# Side-chain swaps in a nanobody designed against a Sigma-70-like protein

The target, a Sigma-70-like protein from *Roseateles toxinivorans* or possibly one domain of it, has the sequence: MRDAGVFDDIASHQAIGADLHQRDLDLLTMEWQGLSTKEISQRTGMTAASVDSRFQRINSRLKCQIRKASAKRAAAQGLLKPG

The starting binder is a nanobody (VHH) with the sequence: QVQLVESGGGSVQAGGSLRLSCAASGVTYIFDEMGWFRQAPGKQREFVAAITSKGGTTYYADSVKGRFTITRDNAKNTMYLQMDSLKPEDTAVYYCNAIHYPSYTDEVEYWGQGTQVTVSS

Computed backbone of the complex, before any changes:
């Protein structure tokens, strides 16, 4: 109950990696590593606005409400590089 | 050169409907993903809906789910957003977004100029 609105029921997570592009995985990895939007922007060449937009799209695809939750979910599914 | 041109914006009363279109030109390929974002004055741009080319998978922001429907017509290289049961909080400039993946690791992203949607209470 504590994480209501952050995580969906476990039954929905099994398809989350099917539609992710490598850029999506790289962004999720950097978020999981704790990089800021500015640091991600610098590493990727994306504008900060584009980073934010892309995470919103990723969040919707992963059925998460914030990018930290998306990164945590992707990490829990083994989709991200250890690190 | 690639252009995304939105149309169909306008003013409606709460409870009404609008249909937005986004026509793509200047491309020889079908975008891998297209979507809509919106921005109200003084707020950050927010995701609304997206649709993939393969399988036509759709996904929506929670705030519009059940009221908005995204579709695409690959033959016309055009995407649509049907907006029903409109609320004043849907008032925003709506932007078309498109992504092409030339390879697994590369991407190109395009944005339209935006079309105004105003919903009066």
């Amino acid at each position: 109950m504590r994480d209501a609105g952050v995580f969906d029921d476990i039954a929905s997570h099994q398809a989350i990696g099917a539609d992710l592009h490598q850029r999506d995985l790289d962004l999720l990895t950097m978020e999981w590593q704790g990089l800021s939007t500015k640091e991600i922007s610098q590493r990727t060449g994306m504008t900060a606005a584009s980073v934010d937009s892309r995470f919103q799209r990723i969040n919707s695809r992963l059925k998460c409400q914030i990018r930290k939750a998306s990164a945590k979910r992707a990490a829990a599914q083994g989709l991200l590089k250890p690190g | 050169q690639v252009q995304l041109v939105e149309s169909g914006g306008g003013s409606v009363q709460a409870g009404g409907s609008l249909r937005l279109s986004c026509a793509a030109s200047g491309v020889t390929y079908i975008f891998d993903e297209m979507g809509w974002f919106r921005q109200a004055p003084g707020k950050q741009r927010e995701f609304v809906a997206a649709i993939t080319s393969k399988g036509g998978t759709t996904y929506y922001a929670d705030s519009v789910k059940g009221r908005f429907t995204i579709t695409r017509d690959n033959a016309k290289n055009t995407m649509y957003l049907q907006m029903d049961s409109l609320k004043p909080e849907d008032t925003a400039v709506y932007y078309c977004n498109a992504i092409h993946y030339p390879s697994y690791t590369d991407e190109v992203e395009y944005w339209g100029q935006g079309t105004q949607v105003t919903v009066s209470s």

The site combines a helical stretch of the target, bearing Ser53, Arg54, Gln56, Arg57, Ser60 and Arg61, with a patch running from Asp19 to Asp24. At the outset, the binder's framework and its CDR1 and CDR2 loops meet the arginine-rich stretch, while CDR3 also reaches target His21, Gln22 and Arg23. Numbering is sequential along each chain and follows no antibody scheme.

None of these binders has been made or tested; all structures and binding effects are predictions. Each variant is built from and compared with the parent, the best design so far.

## p.Glu33Lys

Binder Glu33, in CDR1, forms salt bridges with target Arg57 and Arg61. Once p.Glu33Lys is in the sequence, predicted affinity is far lower, and the parent stands. The variant cannot be placed reliably on the target, probably because the arginines repel lysine's positive charge.

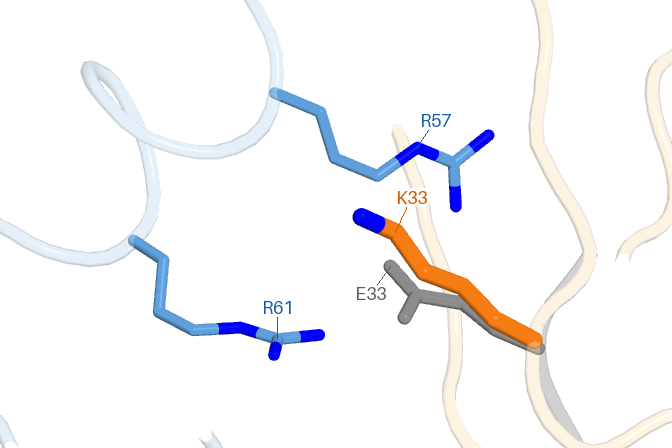
The p.Glu33Lys variant laid onto the parent's pose, with the old side chain in gray, the new one in orange, and target Arg57 and Arg61 in blue. The close-ups each come from a single predicted structure, whose polar contacts are dashed; some don't hold up in repeat predictions, and the text doesn't count them.

## p.Tyr104Thr

In CDR3, binder Tyr104 lies against target Gln22, hydrogen-bonds to it, and makes a backbone hydrogen bond with target His21. With p.Tyr104Thr, modelled binding improves, and this variant becomes the parent. The backbone bond survives, while binder residues 104 and 105 both release Gln22. Those contacts seem dispensable, though their loss does not itself explain the gain.

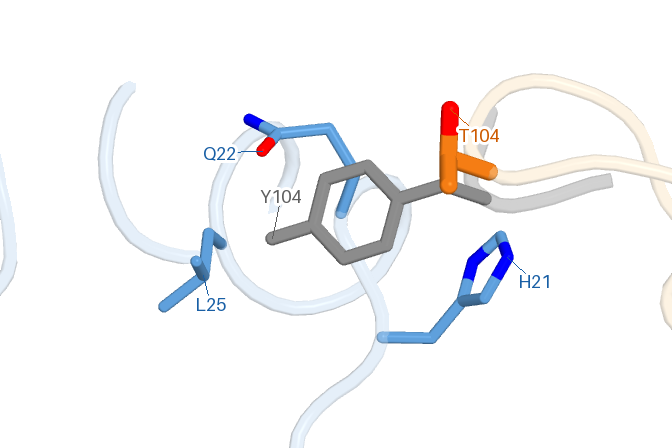
The p.Tyr104Thr swap beside target His21, Gln22 and Leu25.

## p.Asn97Gln

Binder Asn97, at the base of CDR3, hydrogen-bonds to target Arg57. The p.Asn97Gln variant's predicted grip is looser than before, so the swap is dropped. Glutamine keeps the bond, and others appear from binder Arg45 to target Ser53 and from binder Tyr101 to target Arg54. These contacts leave the decline unexplained.

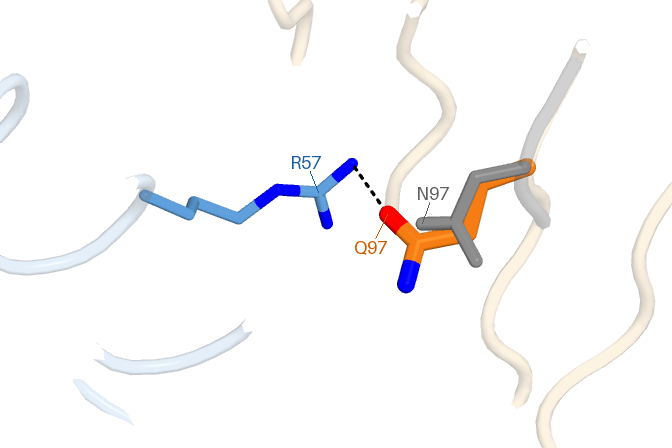
The p.Asn97Gln swap beside target Arg57.

## p.Thr52Ser/p.Glu109Asp

Binder Thr52, in CDR2, grazes target Arg61, and binder Glu109, in CDR3, skims target Ser50, Ser53 and Arg54. Once p.Thr52Ser/p.Glu109Asp is in place, computed affinity is lower, and neither swap is kept. Neither shortened side chain holds a lasting contact, and binder Trp111 leaves target Ser53. Lost reach may be responsible, at either position or both.

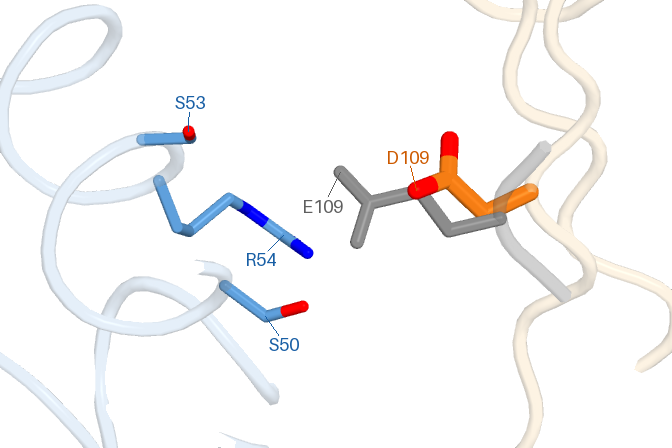
The p.Glu109Asp swap near target Ser50, Ser53 and Arg54.

## p.Thr104Lys

Binder Thr104 meets target His21 through a backbone hydrogen bond. With p.Thr104Lys, predicted binding is essentially unaffected, and the parent retains threonine. Lysine preserves the bond, which suggests that the main chain matters more to this contact than the side chain.

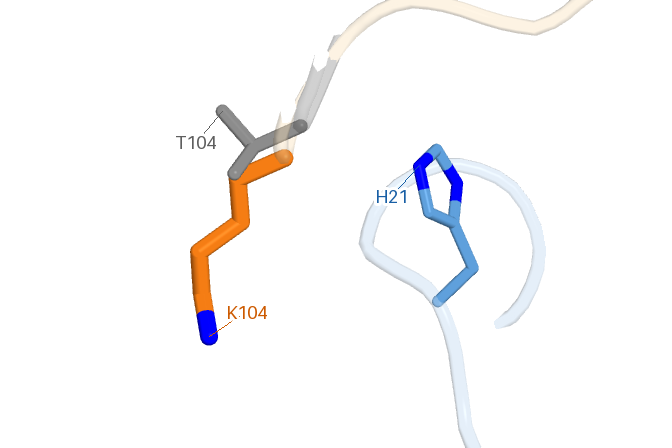
The p.Thr104Lys swap beside target His21.

## p.Tyr101His/p.Asp106Gln

Within CDR3, binder Tyr101 rests against target His21, which binder Asp106 only brushes. The p.Tyr101His/p.Asp106Gln variant's modelled grip is looser than the parent's, and the pair is set aside. Binder His101 stays against His21 and adds a hydrogen bond, while Gln106 grazes target Arg23. However, binder Ser103 loses its backbone bond to His21, so the swaps together may unsettle the loop.

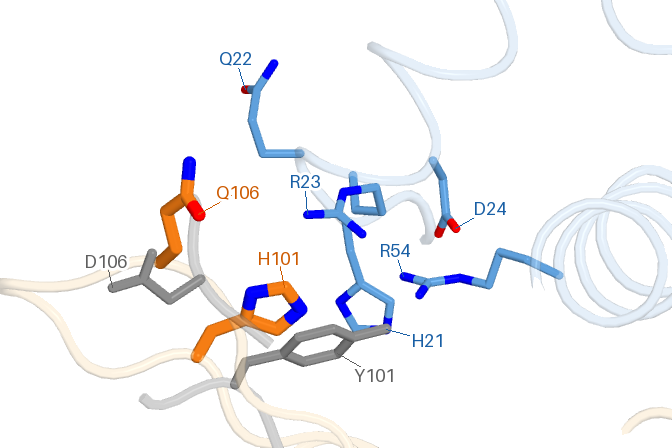
The p.Tyr101His/p.Asp106Gln swaps with target His21, Gln22, Arg23, Asp24 and Arg54.

## p.Thr52Tyr/p.Tyr59Asp

Both of these CDR2 positions face target Arg61: binder Thr52 scarcely reaches it, whereas Tyr59 leans on it. Once p.Thr52Tyr/p.Tyr59Asp is in the sequence, expected affinity is higher, and both swaps are carried forward.

Binder Tyr52 lies against target Arg57 and Arg61 and hydrogen-bonds to Arg57, while binder Asp59 fits against target Ser60 and Arg61. Binder Glu33 loses its bridge to Arg61 and now sits near the like-charged target Asp24. An aromatic ring and a carboxylate both plausibly suit arginines, although this variant cannot divide the credit.

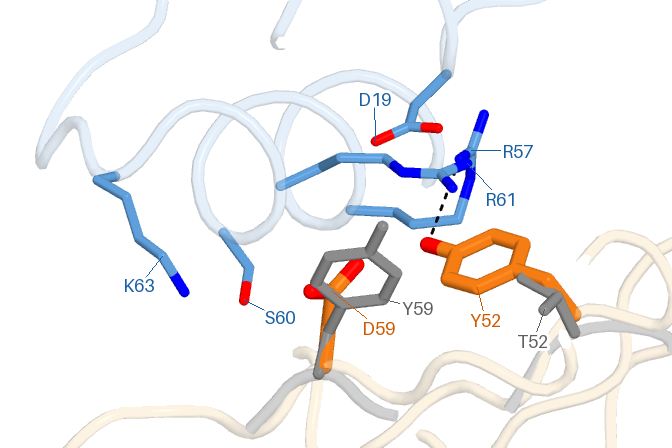
The p.Thr52Tyr/p.Tyr59Asp swaps with target Asp19, Arg57, Ser60, Arg61 and Lys63.

## p.Tyr52Gly

Binder Tyr52 spans target Arg57 and Arg61, hydrogen-bonding to the former. With p.Tyr52Gly, predicted binding suffers greatly, and tyrosine stays. Glycine has no side chain and maintains no target contact, which implies that the tyrosine supplies an important part of this parent's interface.

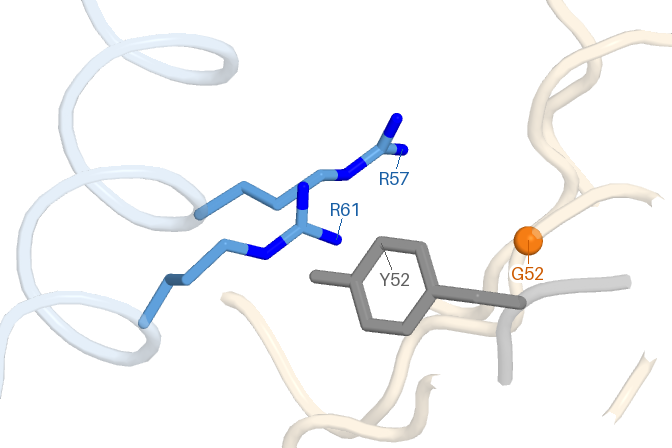
The p.Tyr52Gly swap beside target Arg57 and Arg61.

## p.Tyr52Gly/p.Tyr101Asn

In the parent, binder Tyr52 covers target Arg57 and Arg61, and binder Tyr101 adjoins target His21. The p.Tyr52Gly/p.Tyr101Asn variant's computed grip is looser than before, and the parent is retained.

Glycine again holds no contact, but binder Asn101 and Glu33 hydrogen-bond to target His21, and binder Phe37 reaches target Arg57. Glu33 escapes target Asp24, while binder Glu107 loses its salt bridge to target Arg23. The decline is smaller than with glycine alone, so asparagine may permit a partly compensating rearrangement.

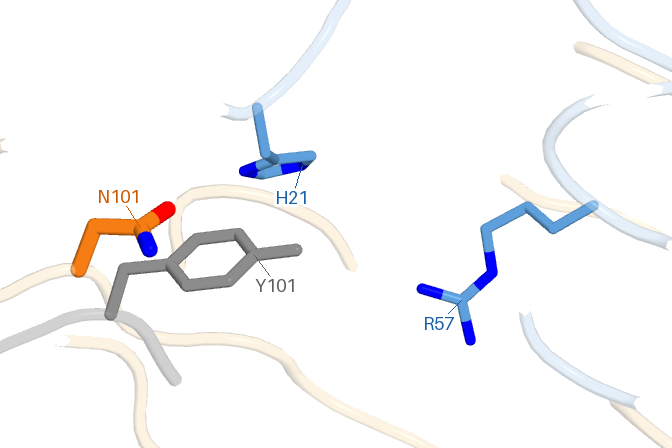
The p.Tyr101Asn swap with target His21 and Arg57.

## p.Asp59Leu

Binder Asp59 sits against target Ser60 and Arg61. Once p.Asp59Leu is introduced, predicted affinity is much lower, and the swap is discarded. Leucine touches only Arg61, and a hydrogen bond gained between binder Tyr101 and target Arg54 does not compensate. A hydrophobic side chain probably suits this polar, positive spot less well than a short acid.

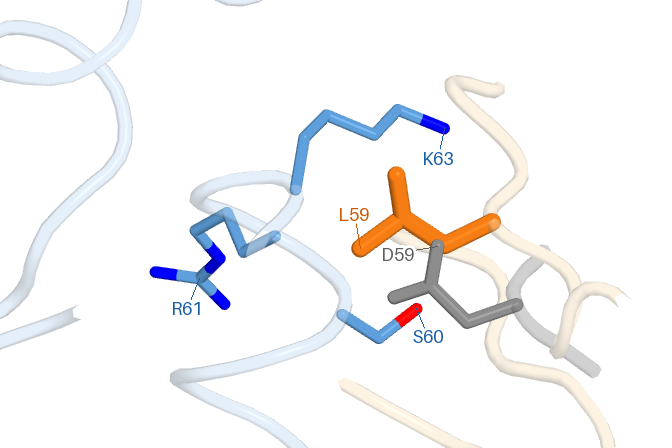
The p.Asp59Leu swap near target Ser60, Arg61 and Lys63.

## p.Tyr52Trp/p.Ile99Leu

Binder Tyr52 hydrogen-bonds to target Arg57, while binder Ile99, in CDR3, lightly touches target Arg54. With p.Tyr52Trp/p.Ile99Leu, modelled binding suffers, and neither swap is adopted. Tryptophan lies against target Asp19 and Arg61 but gives up Arg57, which leucine now contacts. Binder Glu33 moves from target Asp24 to bridge with Arg61, and binder Asp106 gains a backbone bond to target His21. Losing the tyrosine's bond may outweigh these gains, though leucine's effect is not isolated.

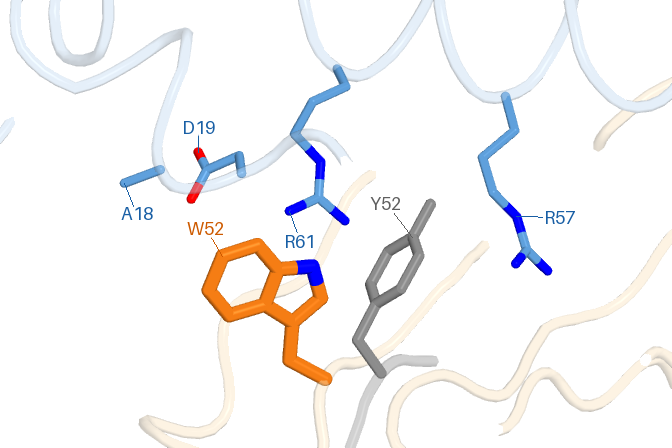
The p.Tyr52Trp swap with target Ala18, Asp19, Arg57 and Arg61.

## p.Tyr52Trp/p.Ser103Pro

Binder Tyr52 engages target Arg57 and Arg61, and binder Ser103, in CDR3, just reaches target His21. The p.Tyr52Trp/p.Ser103Pro variant's predicted grip is looser than before, leaving the parent in place. Tryptophan retains only Arg61, and proline makes no persistent contact. The missing bond to Arg57 is again a possible cause, as is proline's constraint on the loop.

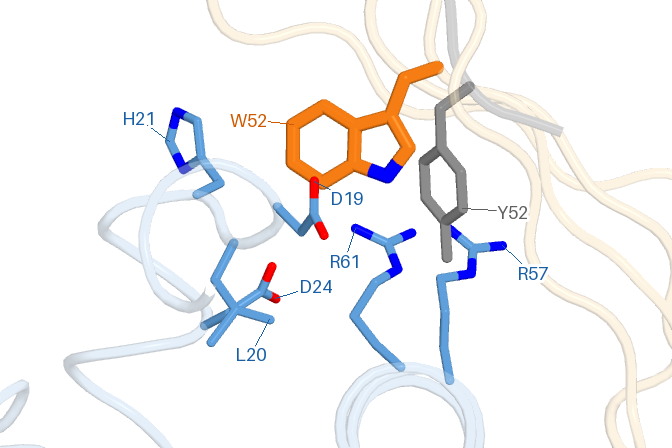
The p.Tyr52Trp swap among target Asp19, Leu20, His21, Asp24, Arg57 and Arg61.

## p.Glu33Phe

Binder Glu33 still forms a salt bridge with target Arg57 but lies close to target Asp24. Once p.Glu33Phe is in the sequence, computed affinity is higher, giving a new parent. Phenylalanine rests against Arg57, binder Arg45 hydrogen-bonds to target Ser53, and binder Tyr52 extends to target Asp19. A neutral side chain probably relieves repulsion from Asp24 while still covering Arg57, a trade apparently worth the salt bridge.

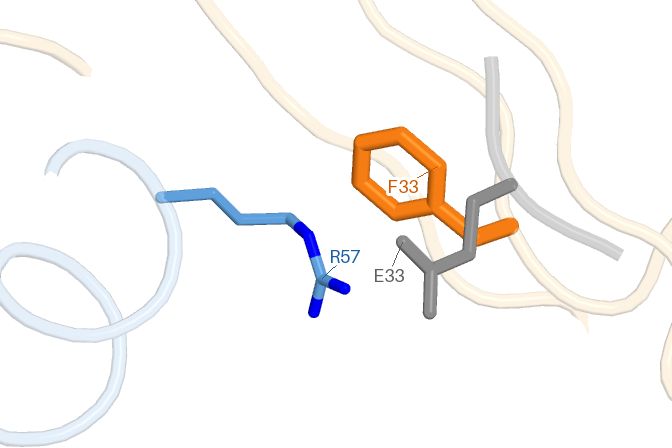
The p.Glu33Phe swap beside target Arg57.

## p.Lys54Arg/p.Asp59Glu

In CDR2, binder Lys54 grazes target Asp19, while binder Asp59 touches target Ser60 and now forms a salt bridge with target Arg61. With p.Lys54Arg/p.Asp59Glu, predicted binding suffers severely, and both swaps are dropped.

The new arginine only skims target Ala18 and Asp19. Glutamate bridges to target Arg61 and Lys63 but leaves Ser60, and hydrogen bonds disappear between binder Arg45 and target Ser53 and between binder Asp62 and target Gln65. The longer acid may displace the neighboring framework, although the arginine could also contribute.

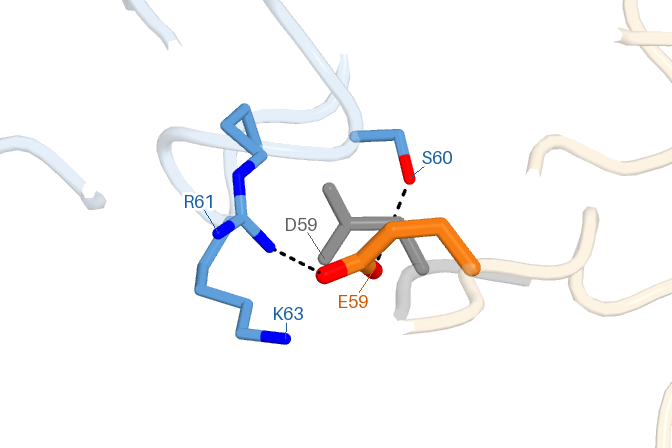
The p.Asp59Glu swap near target Ser60, Arg61 and Lys63.

## p.Asp59Tyr

Binder Asp59, set against target Ser60 and paired with target Arg61, here reverts to the starting residue. The p.Asp59Tyr variant's expected grip is far looser than before, so aspartate remains. No dependable bound arrangement emerges. Tyrosine removes the charge pairing and may crowd binder Tyr52, which the starting design lacks.

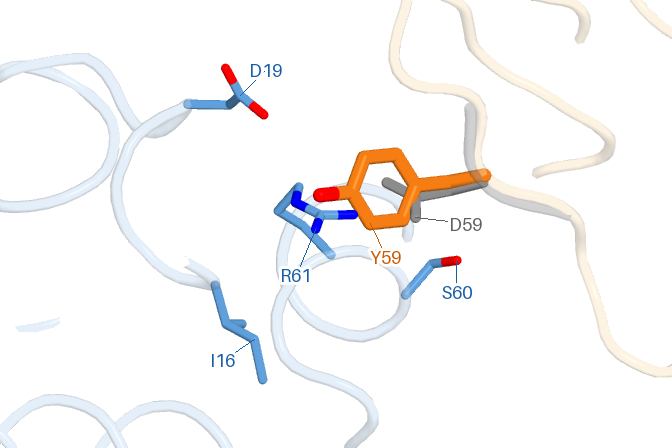
The p.Asp59Tyr variant laid onto the parent's pose, with target Ile16, Asp19, Ser60 and Arg61.

## p.Tyr52Trp/p.Thr104His

Binder Tyr52 contacts target Asp19, Arg57 and Arg61, and binder Thr104 has its backbone bond with target His21. Once p.Tyr52Trp/p.Thr104His is in place, predicted affinity is far lower, and the parent stands.

Tryptophan loses Asp19 and the hydrogen bond to Arg57. Binder Phe47 also leaves Arg57, although binder Tyr101 gains a bond to it. Histidine keeps the backbone bond and engages target Gln22, much as the original tyrosine does. Poorer fit around Arg57 is a plausible cause, but either swap may contribute.

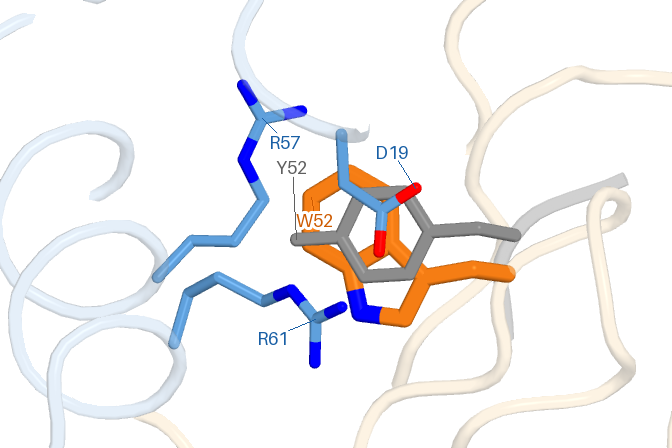
The p.Tyr52Trp swap with target Asp19, Arg57 and Arg61.

## p.Ile99Arg

Binder Ile99 makes glancing contact with target Arg54 and Arg57. With p.Ile99Arg, modelled binding suffers heavily, and isoleucine is kept. The variant has no trustworthy placement on the target, probably because a long, positive side chain is forced between arginines.

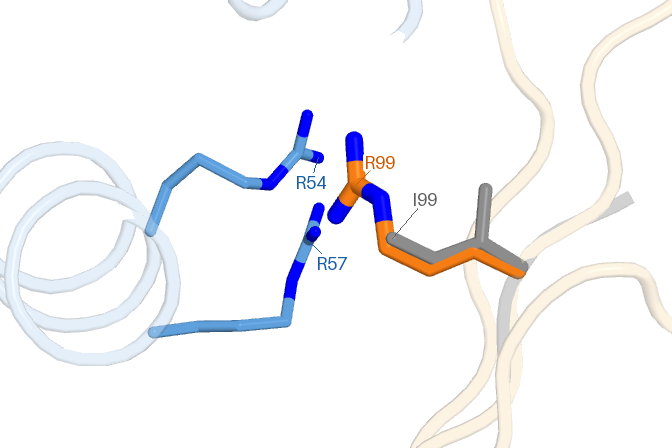
The p.Ile99Arg variant laid onto the parent's pose, with target Arg54 and Arg57.

## p.Phe33Val

Binder Phe33 lies against target Arg57. The p.Phe33Val variant's predicted grip is tighter than before, and the swap is kept. Valine touches the same arginine, so an aromatic ring appears unnecessary. The smaller side chain may fit more easily, but the contacts alone do not explain the gain.

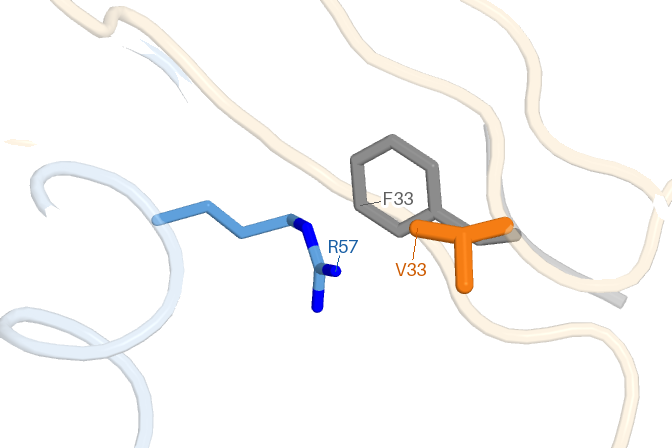
The p.Phe33Val swap beside target Arg57.

## The resulting design

The best design overall carries p.Glu33Val/p.Thr52Tyr/p.Tyr59Asp/p.Tyr104Thr. It is predicted to bind far better than the starting nanobody, and its interface is modelled with confidence.

Its sequence is: QVQLVESGGGSVQAGGSLRLSCAASGVTYIFDVMGWFRQAPGKQREFVAAIYSKGGTTDYADSVKGRFTITRDNAKNTMYLQMDSLKPEDTAVYYCNAIHYPSTTDEVEYWGQGTQVTVSS

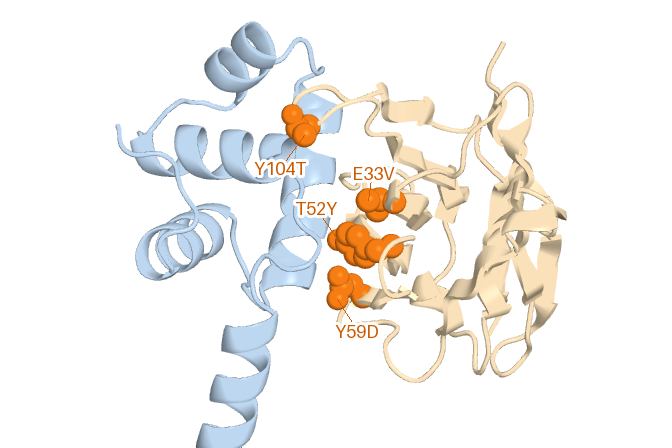
The whole final complex, with the target in pale blue, the binder in pale orange, and side chains that differ from the start as orange spheres.

## What the target asks of a binder

The predictions favor a binder fitted closely around target Arg57 and Arg61. Binder position 33 does best with a compact, nonpolar side chain, valine being the best tried. Position 52 favors tyrosine, which covers both arginines and target Asp19 while hydrogen-bonding to Arg57. Position 59, alongside that tyrosine, favors aspartate, a short acid that pairs with Arg61 while staying against target Ser60.

Around this core, binder framework residues Phe37, Arg45, Phe47 and Trp111 line the target helix from Ser53 to Ser60, and binder Thr57 hydrogen-bonds to target Asp19. In CDR3, Ile99 meets target Arg54, with which binder Glu107 and Glu109 form salt bridges. Target His21 is held by binder Tyr101 and by backbone bonds from positions 103 and 104. Threonine and lysine serve about equally at 104, and asparagine is preferred to glutamine at 97.

The predictions disfavor positive charge at binder positions 33 and 99, glycine at 52, and leucine or a return to tyrosine at 59. Tryptophan at 52 and glutamate at 59 are also suspect, though each appears only in paired swaps. Extra hydrogen bonds or salt bridges do not reliably raise predicted affinity: this surface appears to favor acids where they reach an arginine without nearing another acid too closely, and uncharged side chains around target Arg57.